The starting design is a nanobody that sets its three binding loops, CDR1 to CDR3, against the helices and strands of its target, a bacterial plasmid stabilization system protein. All structures and binding outcomes here are computed, and none comes from an experiment.

Target sequence: MKSIIIHEDAEAELWHAVDFYEDKVPGLGLDFEKSIRIALSSVQEAPKRWPKSKNGARRLLLDRFPFAIFYIEYTDFIWVIAFAHTSRKPFYWKKRIF

Starting nanobody: EVQLVESGGGLVQAGGSLRLFCAASGFRIRLTPMAWLRQAPGKRREWVALIGFLGNTNYADSVKDRFTISRDNAKNTVSLQMNSLKPEDTAIYFCARISNPSRALWGQGTQVTVSS

The predicted pose of the binder on its target:
């Protein structure tokens, strides 16, 4: 299975969202993080399962939270470029790509 | 500001053990892929151990079953337990954060010297 690498800006988005949910309800941030771990494990198992956008990034929409994971599959690794709230402007992460 | 500081190196006799530490600041290591690399004098830097986003570990064949990478989320540190050390393990050991396929961020390193 290919290694997962997380863009530094996506990492920041992840931890901001975890902190946000934990501040709303104790334990909710942990639930969010668990959903992300499960989703990324599924991406690692089947990286081509989710639809590819015009910019080449694939989008996985979480079940319980209004977030999508954007990632690109390369030959040797999977690059996660965003953990995006569904209300965010489409393709706001575009400049993170090489 | 993102920084990595390695420590725990030193002089040890062959067959001995050392534990290296990497203190991270400016980011949280819990979900971040982290690696140890090493460089002996006059040789290329080589990877040693990797701990992935989901906690999976990988090792270079030369250190497999002797070295163990782990992380301590509470202290925001990554460590490398090195057992059954050999003179061939003598090198500067670097901790690395893997967040960009074009480059990795690493610290200044810690010297490990294994004597016969």
């Amino acid at each position: 299975m290919k290694s997962i690498i997380i863009h530094e800006d996506a990492e920041a988005e992840l931890w901001h969202a975890v902190d946000f949910y934990e501040d709303k309800v104790p334990g909710l941030g942990l639930d969010f993080e668990k959903s992300i771990r499960i989703a990324l494990s599924s991406v690692q198992e089947a990286p081509k399962r989710w639809p590819k956008s015009k910019n080449g990034a694939r989008r996985l929409l979480l079940d319980r939270f209004p977030f999508a994971i954007f990632y690109i599959e390369y030959t040797d690794f999977i690059w996660v470029i965003a953990f995006a709230h569904t209300s965010r402007k489409p393709f706001y992460w575009k400049k993170r790509i090489f | 500001e993102v920084q990595l500081v390695e420590s725990g190196g030193g002089l040890v006799q062959a067959g001995g053990s050392l534990r290296l530490f990497c203190a991270a600041s400016g980011f949280r290591i819990r979900l971040t892929p982290m690696a140890w690399l090493r460089q002996a004098p006059g040789k290329r830097r080589e990877w040693v151990a990797l701990i992935g986003f989901l906690g999976n570990t990988n090792y270079a064949d030369s250190v497999k079953d002797r070295f163990t990478i782990s992380r301590d989320n509470a202290k925001n540190t990554v460590s490398l337990q090195m057992n059954s050390l050999k003179p061939e393990d003598t090198a500067i050991y670097f901790c690395a954060r893997i967040s960009n396929p074009s480059r990795a961020l690493w610290g200044q390193g810690t010297q490990v010297t294994v004597s016969s």

Residues are numbered sequentially along each chain, not by an antibody scheme. CDR1 lies against the target's helical Trp15, CDR2 meets its Ile4 and Leu40, and CDR3 reaches its strand residues Ile5 and Trp79. Four binder arginines pair with acidic target side chains. Every mutation is in the nanobody, and each mutant is built on and compared with the current lead, initially this design.

What do Phe27Tyr and Arg30Leu do in CDR1? Phe27 grazes target Glu11, while Arg30 lies against target Trp15 and forms a salt bridge with Glu33, near the like-charged Arg37. The pair is predicted to impair binding severely, and no reliable pose emerges. Leucine cannot pair with a carboxylate, which may contribute.

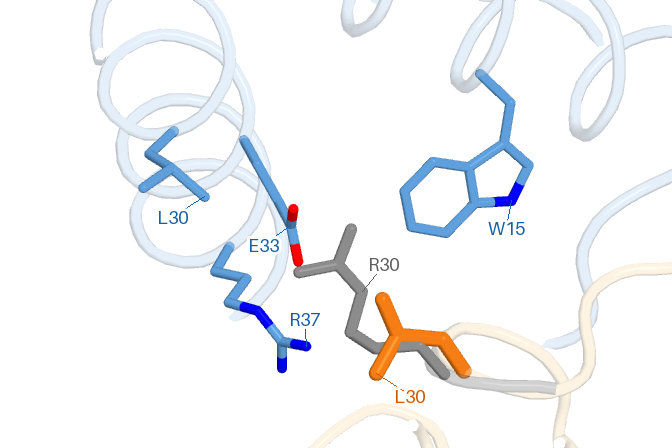
Arg30Leu overlaid on the earlier pose, with the old side chain gray, the new one orange, and target Trp15, Leu30, Glu33 and Arg37 blue. Dashes in these pictures mark polar contacts in a single prediction; a bond that most other predictions lack is treated as absent in the text.

How do Phe53Trp and Ser99Thr fare? In CDR2, Phe53 touches target Ile4 and Leu40; in CDR3, Ser99 makes a backbone hydrogen bond with target Trp79. This mutant comes out far ahead in the prediction and becomes the current lead. The larger Trp53 also reaches target Ser41 and Gln44. Thr99 keeps the backbone bond, nestles against target His7 and Glu8, and hydrogen-bonds to Glu8. Either mutation could explain the gain.

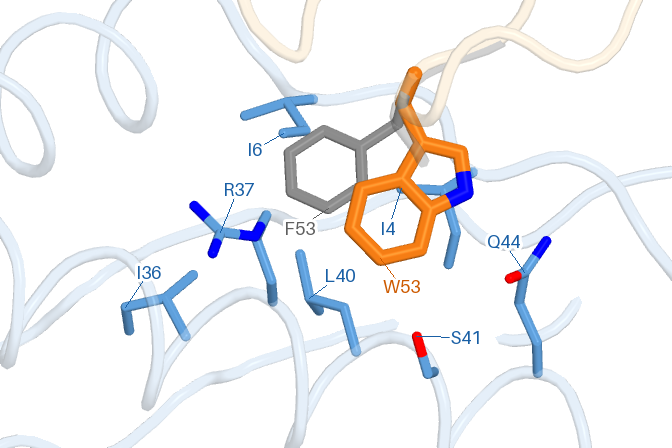
Phe53Trp beside target Ile4, Leu40, Ser41 and Gln44.

What about Arg28Lys with Leu31Arg? Both CDR1 residues touch target Trp15; Arg28 also pairs with target Asp19, and Leu31 meets target Arg37. The calculation strongly disfavors the mutant and cannot place it confidently. Arginine at 31 would put a positive charge near Arg37, a plausible liability.

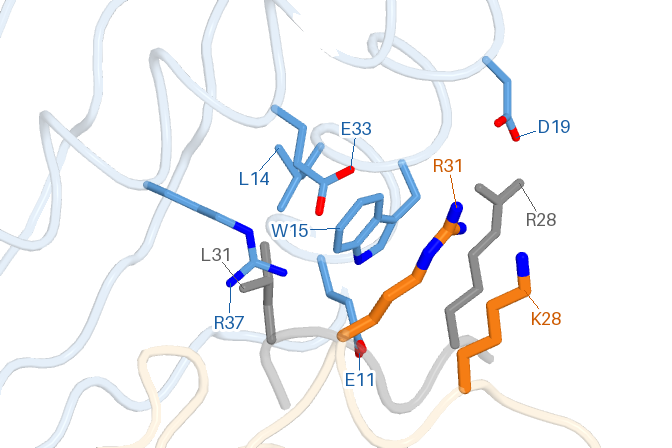
Leu31Arg and Arg28Lys with target Trp15, Asp19 and Arg37.

What follows from Thr32Leu and Arg103Leu? Thr32 in CDR1 hydrogen-bonds to target Glu11, and Arg103 in CDR3 makes a salt bridge with target Glu8. The combination is computed to be highly unfavorable. Leu32 still touches Glu11 without the hydrogen bond, and Leu103 has no lasting contact. Binder Arg28 gains a backbone bond to Glu11, but this apparently cannot offset two lost polar partners.

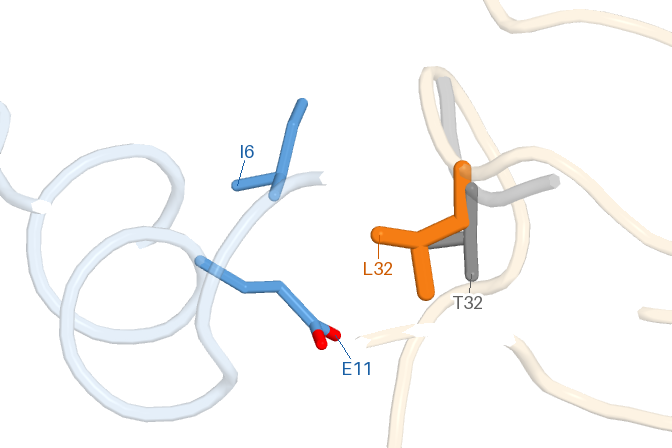
Thr32Leu near target Ile6 and Glu11.

How does the lead respond to Arg30Ile and Arg97Ser? Arg30 pairs with target Glu33, and Arg97 in CDR3 with target Glu11. The mutant is predicted to be very damaging, with no dependable pose. Removing two positive charges from this acidic surface is a likely cause.

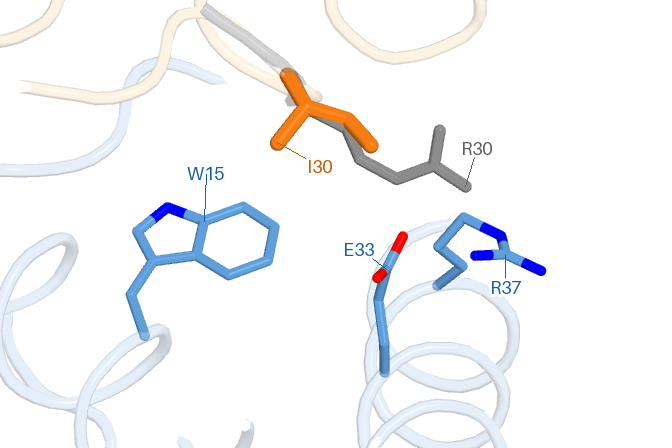
Arg30Ile overlaid on the earlier pose, with target Trp15, Glu33 and Arg37.

And Arg97Gly with Arg103Thr? These CDR3 arginines bridge to target Glu11 and Glu8, respectively. The mutant falls far behind in the prediction, its placement uncertain. Neither replacement offers arginine's reach or charge, so both glutamates probably lose a partner.

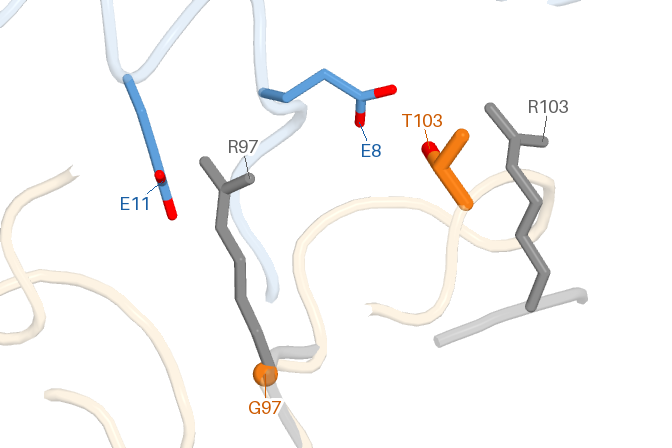
Arg97Gly and Arg103Thr overlaid on the earlier pose, with target Glu8 and Glu11.

What happens with Arg28Trp and Pro101Leu? Arg28 contacts target Trp15 and Asp19, while Pro101 in CDR3 rests on target Phe77 and Trp79. Binding is predicted to be greatly impaired, and no clear pose results. Tryptophan cannot form the salt bridge, and leucine lacks the rigid ring that may shape CDR3.

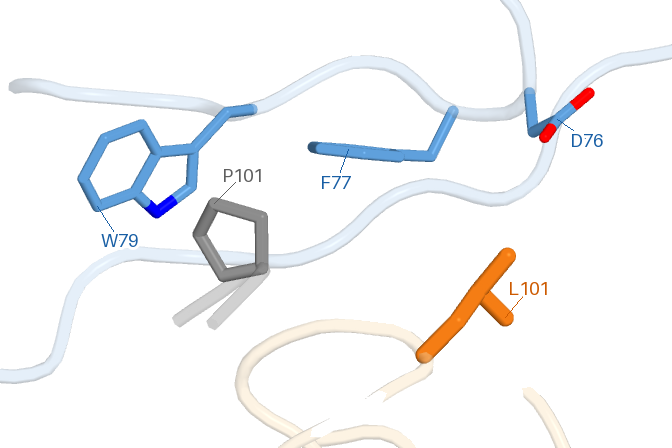
Pro101Leu overlaid on the earlier pose, with target Asp76, Phe77 and Trp79.

What is the effect of Arg30Asp and Thr32Asn? Arg30 sits between target Glu33 and Arg37, and Thr32 bonds to target Glu11. The pair is strongly disfavored by the calculation. Asp30 pairs with Arg37 but lies near the like-charged Glu33. Asn32 keeps a bond to Glu11 and adds one to the backbone of target Ile6. Meanwhile, binder Arg28 loses target Asp19, so the new bonds may come at the expense of the loop's original seating.

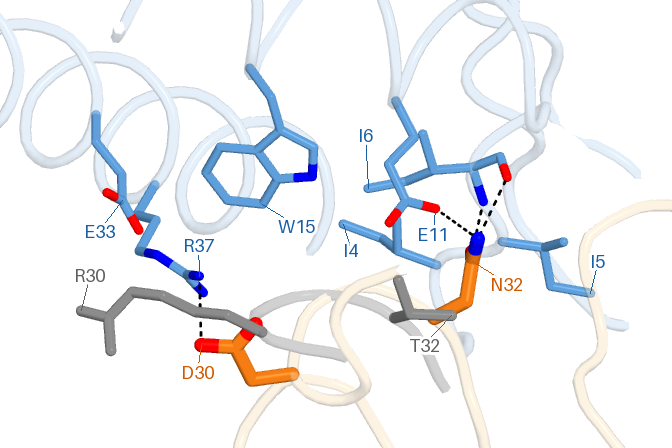
Arg30Asp and Thr32Asn among target Ile6, Glu11, Glu33 and Arg37.

Where do Arg30Ser and Thr99Ser leave the design? Arg30 engages target Trp15 and Glu33, and Thr99 engages target His7, Glu8 and Trp79. The mutant comes out far behind, without a trustworthy predicted pose. Serine at 99 allowed a pose in the starting design, so losing the arginine probably contributes.

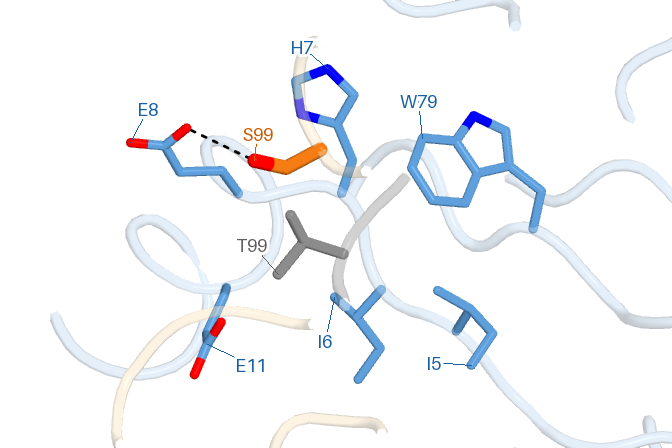
Thr99Ser near target His7, Glu8 and Trp79.

How do Pro33Phe and Asn100Ser compare with the lead? Pro33 in CDR1 only brushes target Ile4 and Ile5, and Asn100 in CDR3 touches target Trp79. Together they are computed to be unfavorable. Phe33 contacts target Ser3 and Ile5, and Ser100 stays on Trp79, but binder Thr32 loses its packing against target Glu11. The bulky ring may nudge its neighbor, though the contacts leave the cause unclear.

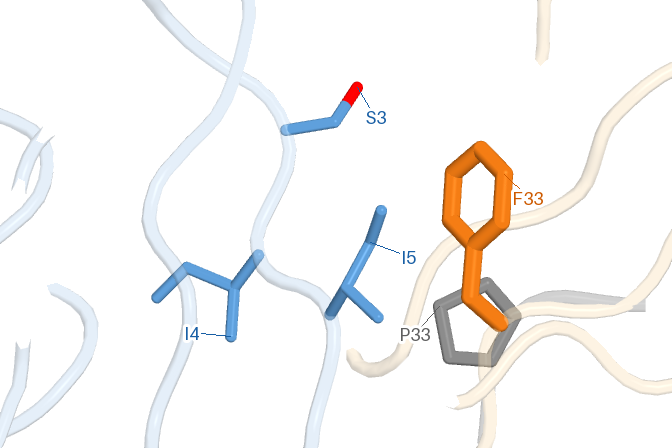
Pro33Phe beside target Ser3, Ile4 and Ile5.

What comes of Arg30Thr, Thr32His and Pro101Val? The original residues meet target Trp15 and Glu33, Glu11, and Phe77 and Trp79, respectively. The trio is predicted to be severely damaging, and its pose is unresolved. With a salt bridge, a small hydrogen-bonding residue and a proline all replaced, no single cause stands out.

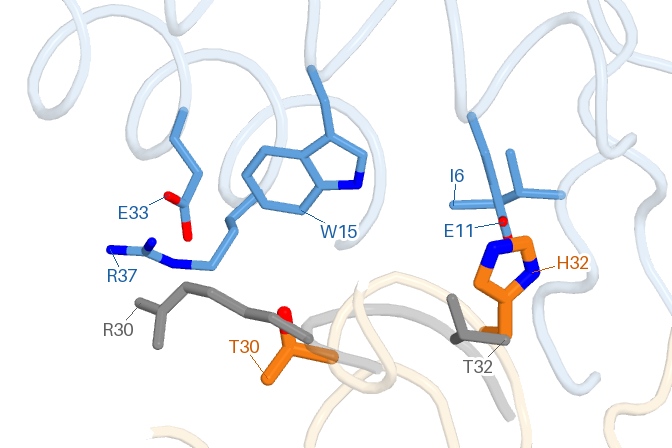
Arg30Thr and Thr32His overlaid on the earlier pose, with target Glu11, Trp15 and Glu33.

What do Phe27His and Thr99Lys bring? Phe27 makes only glancing contact with target Glu11, whereas Thr99 fits against target His7 and Glu8. The calculation heavily disfavors them and finds no convincing pose. Lysine could complement Glu8 in charge, but may be too long for this spot.

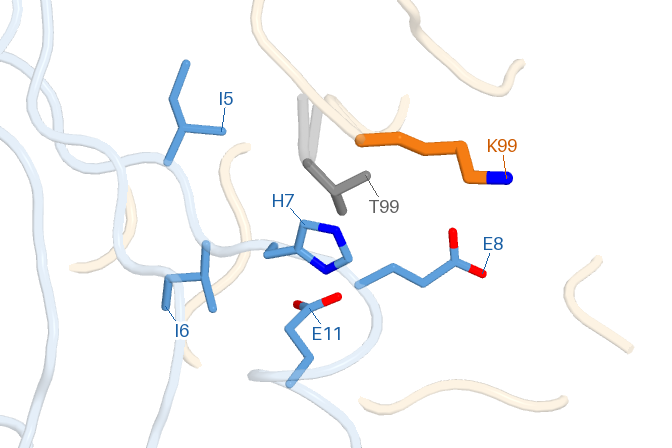
Thr99Lys near target His7, Glu8 and Glu11.

How does Arg30Lys with Thr99Leu perform? Arg30 forms its salt bridge with target Glu33, and Thr99 hydrogen-bonds to target Glu8. These mutations are predicted to impair binding sharply, leaving the pose in doubt. Lysine retains the charge but lacks arginine's flat guanidinium group, and leucine has no hydroxyl; either difference could matter.

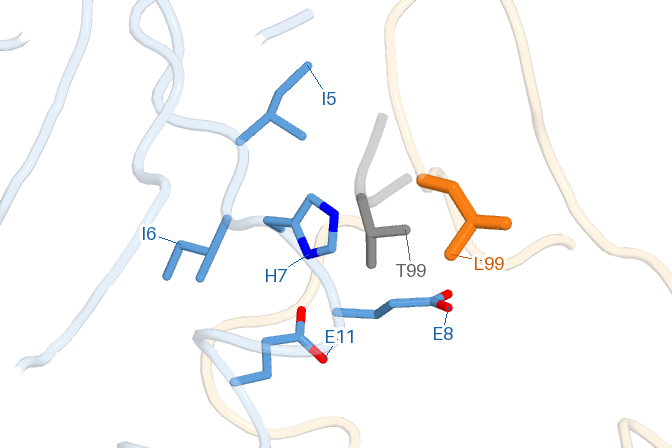
Thr99Leu near target His7 and Glu8.

What if CDR1 takes Arg28Ala, Arg30His and Thr32Tyr? The three original residues bond to target Asp19, Glu33 and Glu11, respectively. The result is computed to be very unfavorable, with no settled placement. The loop probably loses both salt bridges, and tyrosine may crowd the space threonine occupied.

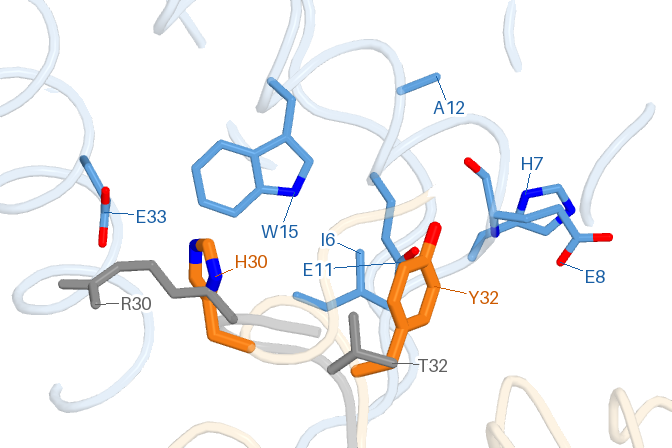
Arg30His and Thr32Tyr overlaid on the earlier pose, with target Glu11, Trp15 and Glu33.

What about Leu31Phe and Asn56Glu? Leu31 touches target Trp15 and Arg37, while Asn56 in CDR2 has no persistent target contact. The pair is predicted to improve binding and becomes the current lead. Phe31 lies against target Leu14, Trp15 and Glu33, and Glu56 makes no steady contact. Aromatic packing may explain the gain, which comes despite binder Arg103 losing its salt bridge and Asn100 its packing, but neither mutation is tested alone.

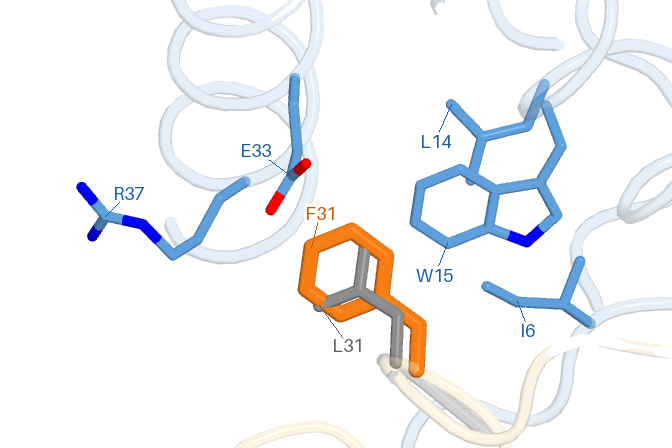
Leu31Phe among target Leu14, Trp15, Glu33 and Arg37.

How do Arg28Lys, Arg30Ser and Trp53Val act together? The arginines pair with target Asp19 and Glu33. In this lead, Trp53 spans target Ile4, Arg37, Leu40, Ser41 and Gln44, hydrogen-bonding to the last. The mutant comes out behind in the prediction. Lys28 keeps only target Trp15, Val53 touches target Ile4 and Ile6, and Ser30 and Val53 each make a backbone bond with Arg37. Both salt bridges vanish, as does binder Thr99's bond to target Trp79, and these losses plausibly outweigh wider packing by Phe31.

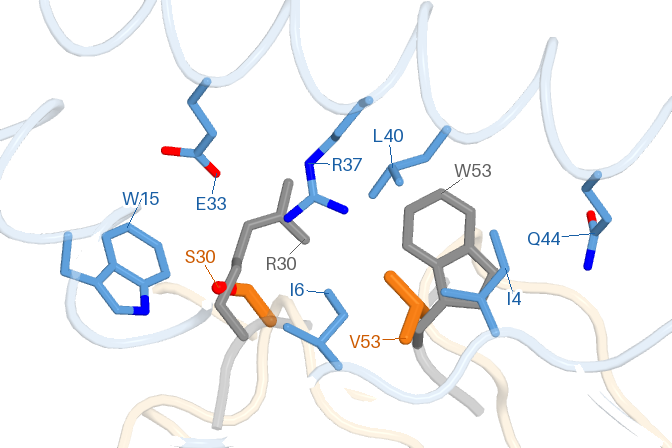
Trp53Val and Arg30Ser with target Ile4, Ile6, Glu33 and Arg37.

What results from Leu54Phe and Thr99Asn? Leu54 in CDR2 leans on target Arg37, and Thr99 bonds to target Glu8 and Trp79. The calculation disfavors this mutant by a wide margin. Phe54 spreads across target Ile4, Arg37, Leu40, Ser41 and Gln44, while binder Trp53 loses the last two. Asn99 merely skims the target. CDR2 thus partly trades contacts between neighbors while CDR3 loses hydrogen bonds, a likely net cost.

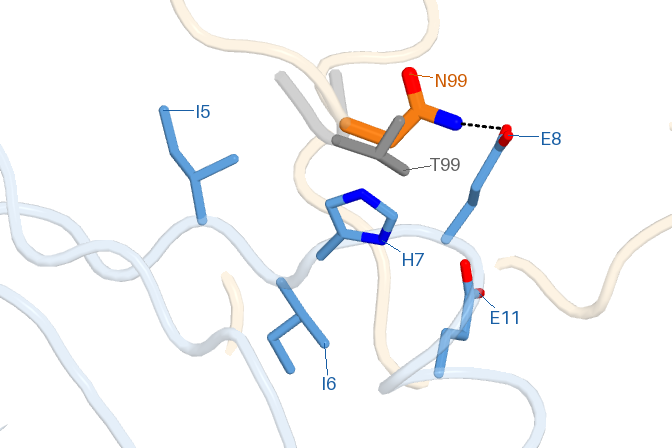
Thr99Asn near target Ile5, Ile6, His7 and Glu8.

How do Pro33Ala, Trp53Val and Asn100Gly turn out? Pro33 now rests on target Ile5, Trp53 covers the patch from target Ile4 to Gln44, and Asn100 grazes target Ile5 and Trp79. The trio is predicted to be advantageous and becomes the current lead. Ala33 and Gly100 keep their predecessors' contacts. Val53 touches target Ile4 and Ile6 and forms a backbone-to-backbone hydrogen bond with Ile4, while binder Phe31 gains target Ile6 and Ile36. Smaller residues may let the loops settle against the strand. Valine also appeared in a losing mutant that replaced two arginines, so its value may depend on its companions.

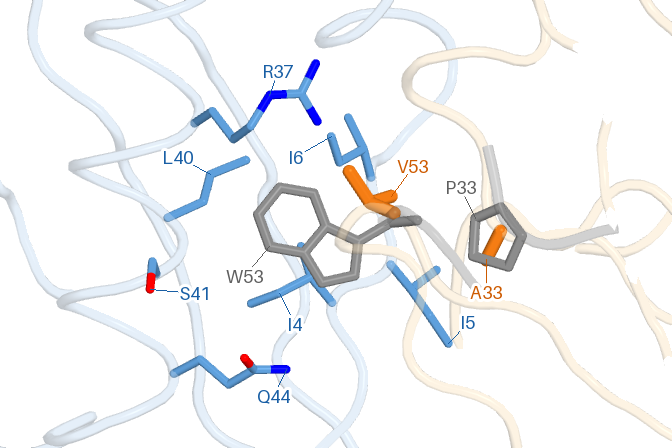
Trp53Val and Pro33Ala beside target Ile4, Ile5 and Ile6.

What do Arg30Glu, Arg97Tyr and Thr99Ala do? The original residues bond to target Glu33, Glu11, and Glu8 and Trp79, respectively. The set is computed to be strongly unfavorable. Glu30 pairs with target Arg37 but sits near Glu33, Tyr97 offers Glu11 only a neutral hydrogen bond, and Ala99 makes little contact. Binder Thr32 also lets go of Glu11, so the polar network appears weakened throughout.

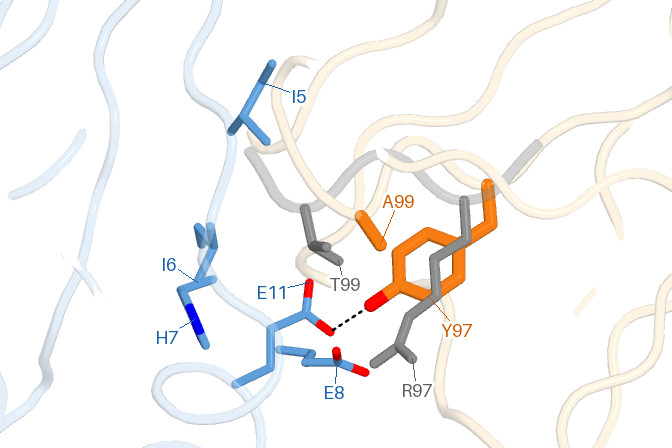
Thr99Ala and Arg97Tyr near target His7, Glu8 and Glu11.

The best design overall carries Leu31Phe, Pro33Ala, Phe53Val, Asn56Glu, Ser99Thr and Asn100Gly. It comes out far ahead of the start in the prediction, with a confidently modelled interface.

Final nanobody: EVQLVESGGGLVQAGGSLRLFCAASGFRIRFTAMAWLRQAPGKRREWVALIGVLGETNYADSVKDRFTISRDNAKNTVSLQMNSLKPEDTAIYFCARITGPSRALWGQGTQVTVSS

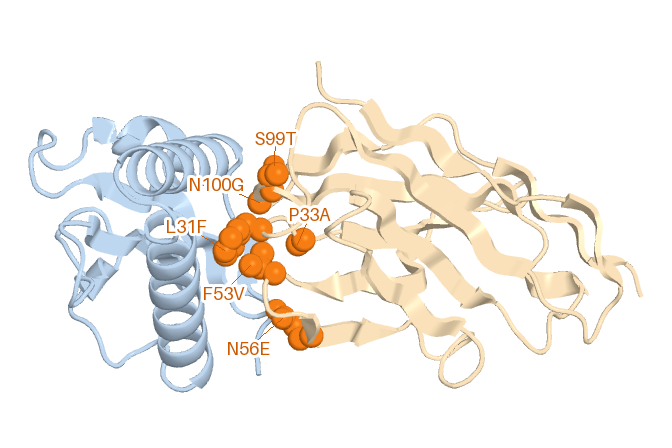
The final complex, with the target pale blue, the binder pale orange, and side chains that differ from the start as orange spheres.

For this target, the predictions favor arginines at binder positions 28, 30, 97 and 103, paired with target Asp19, Glu33, Glu11 and Glu8. They also favor small hydroxyl-bearing threonines at 32 and 99, bonding to Glu11 and Glu8. Nonpolar contacts complete the fit: an aromatic ring at 31 against target Leu14, Trp15 and Ile36, Ile98 on target Ile5, and Pro101 on target Tyr74, Phe77 and Trp79.

Along the target's first strand, the best model uses compact Ala33 and Val53, with binder Leu54 covering target Leu40, Ser41 and Gln44. Binder Glu56 bonds to the backbone of target Ile4, and Asn58 to target Ser3.

The calculations argue against replacing the arginines, even with lysine, putting an acid at 30, or enlarging 32, 33 or 99. Because mutations always come in groups, these preferences are inferences from combinations.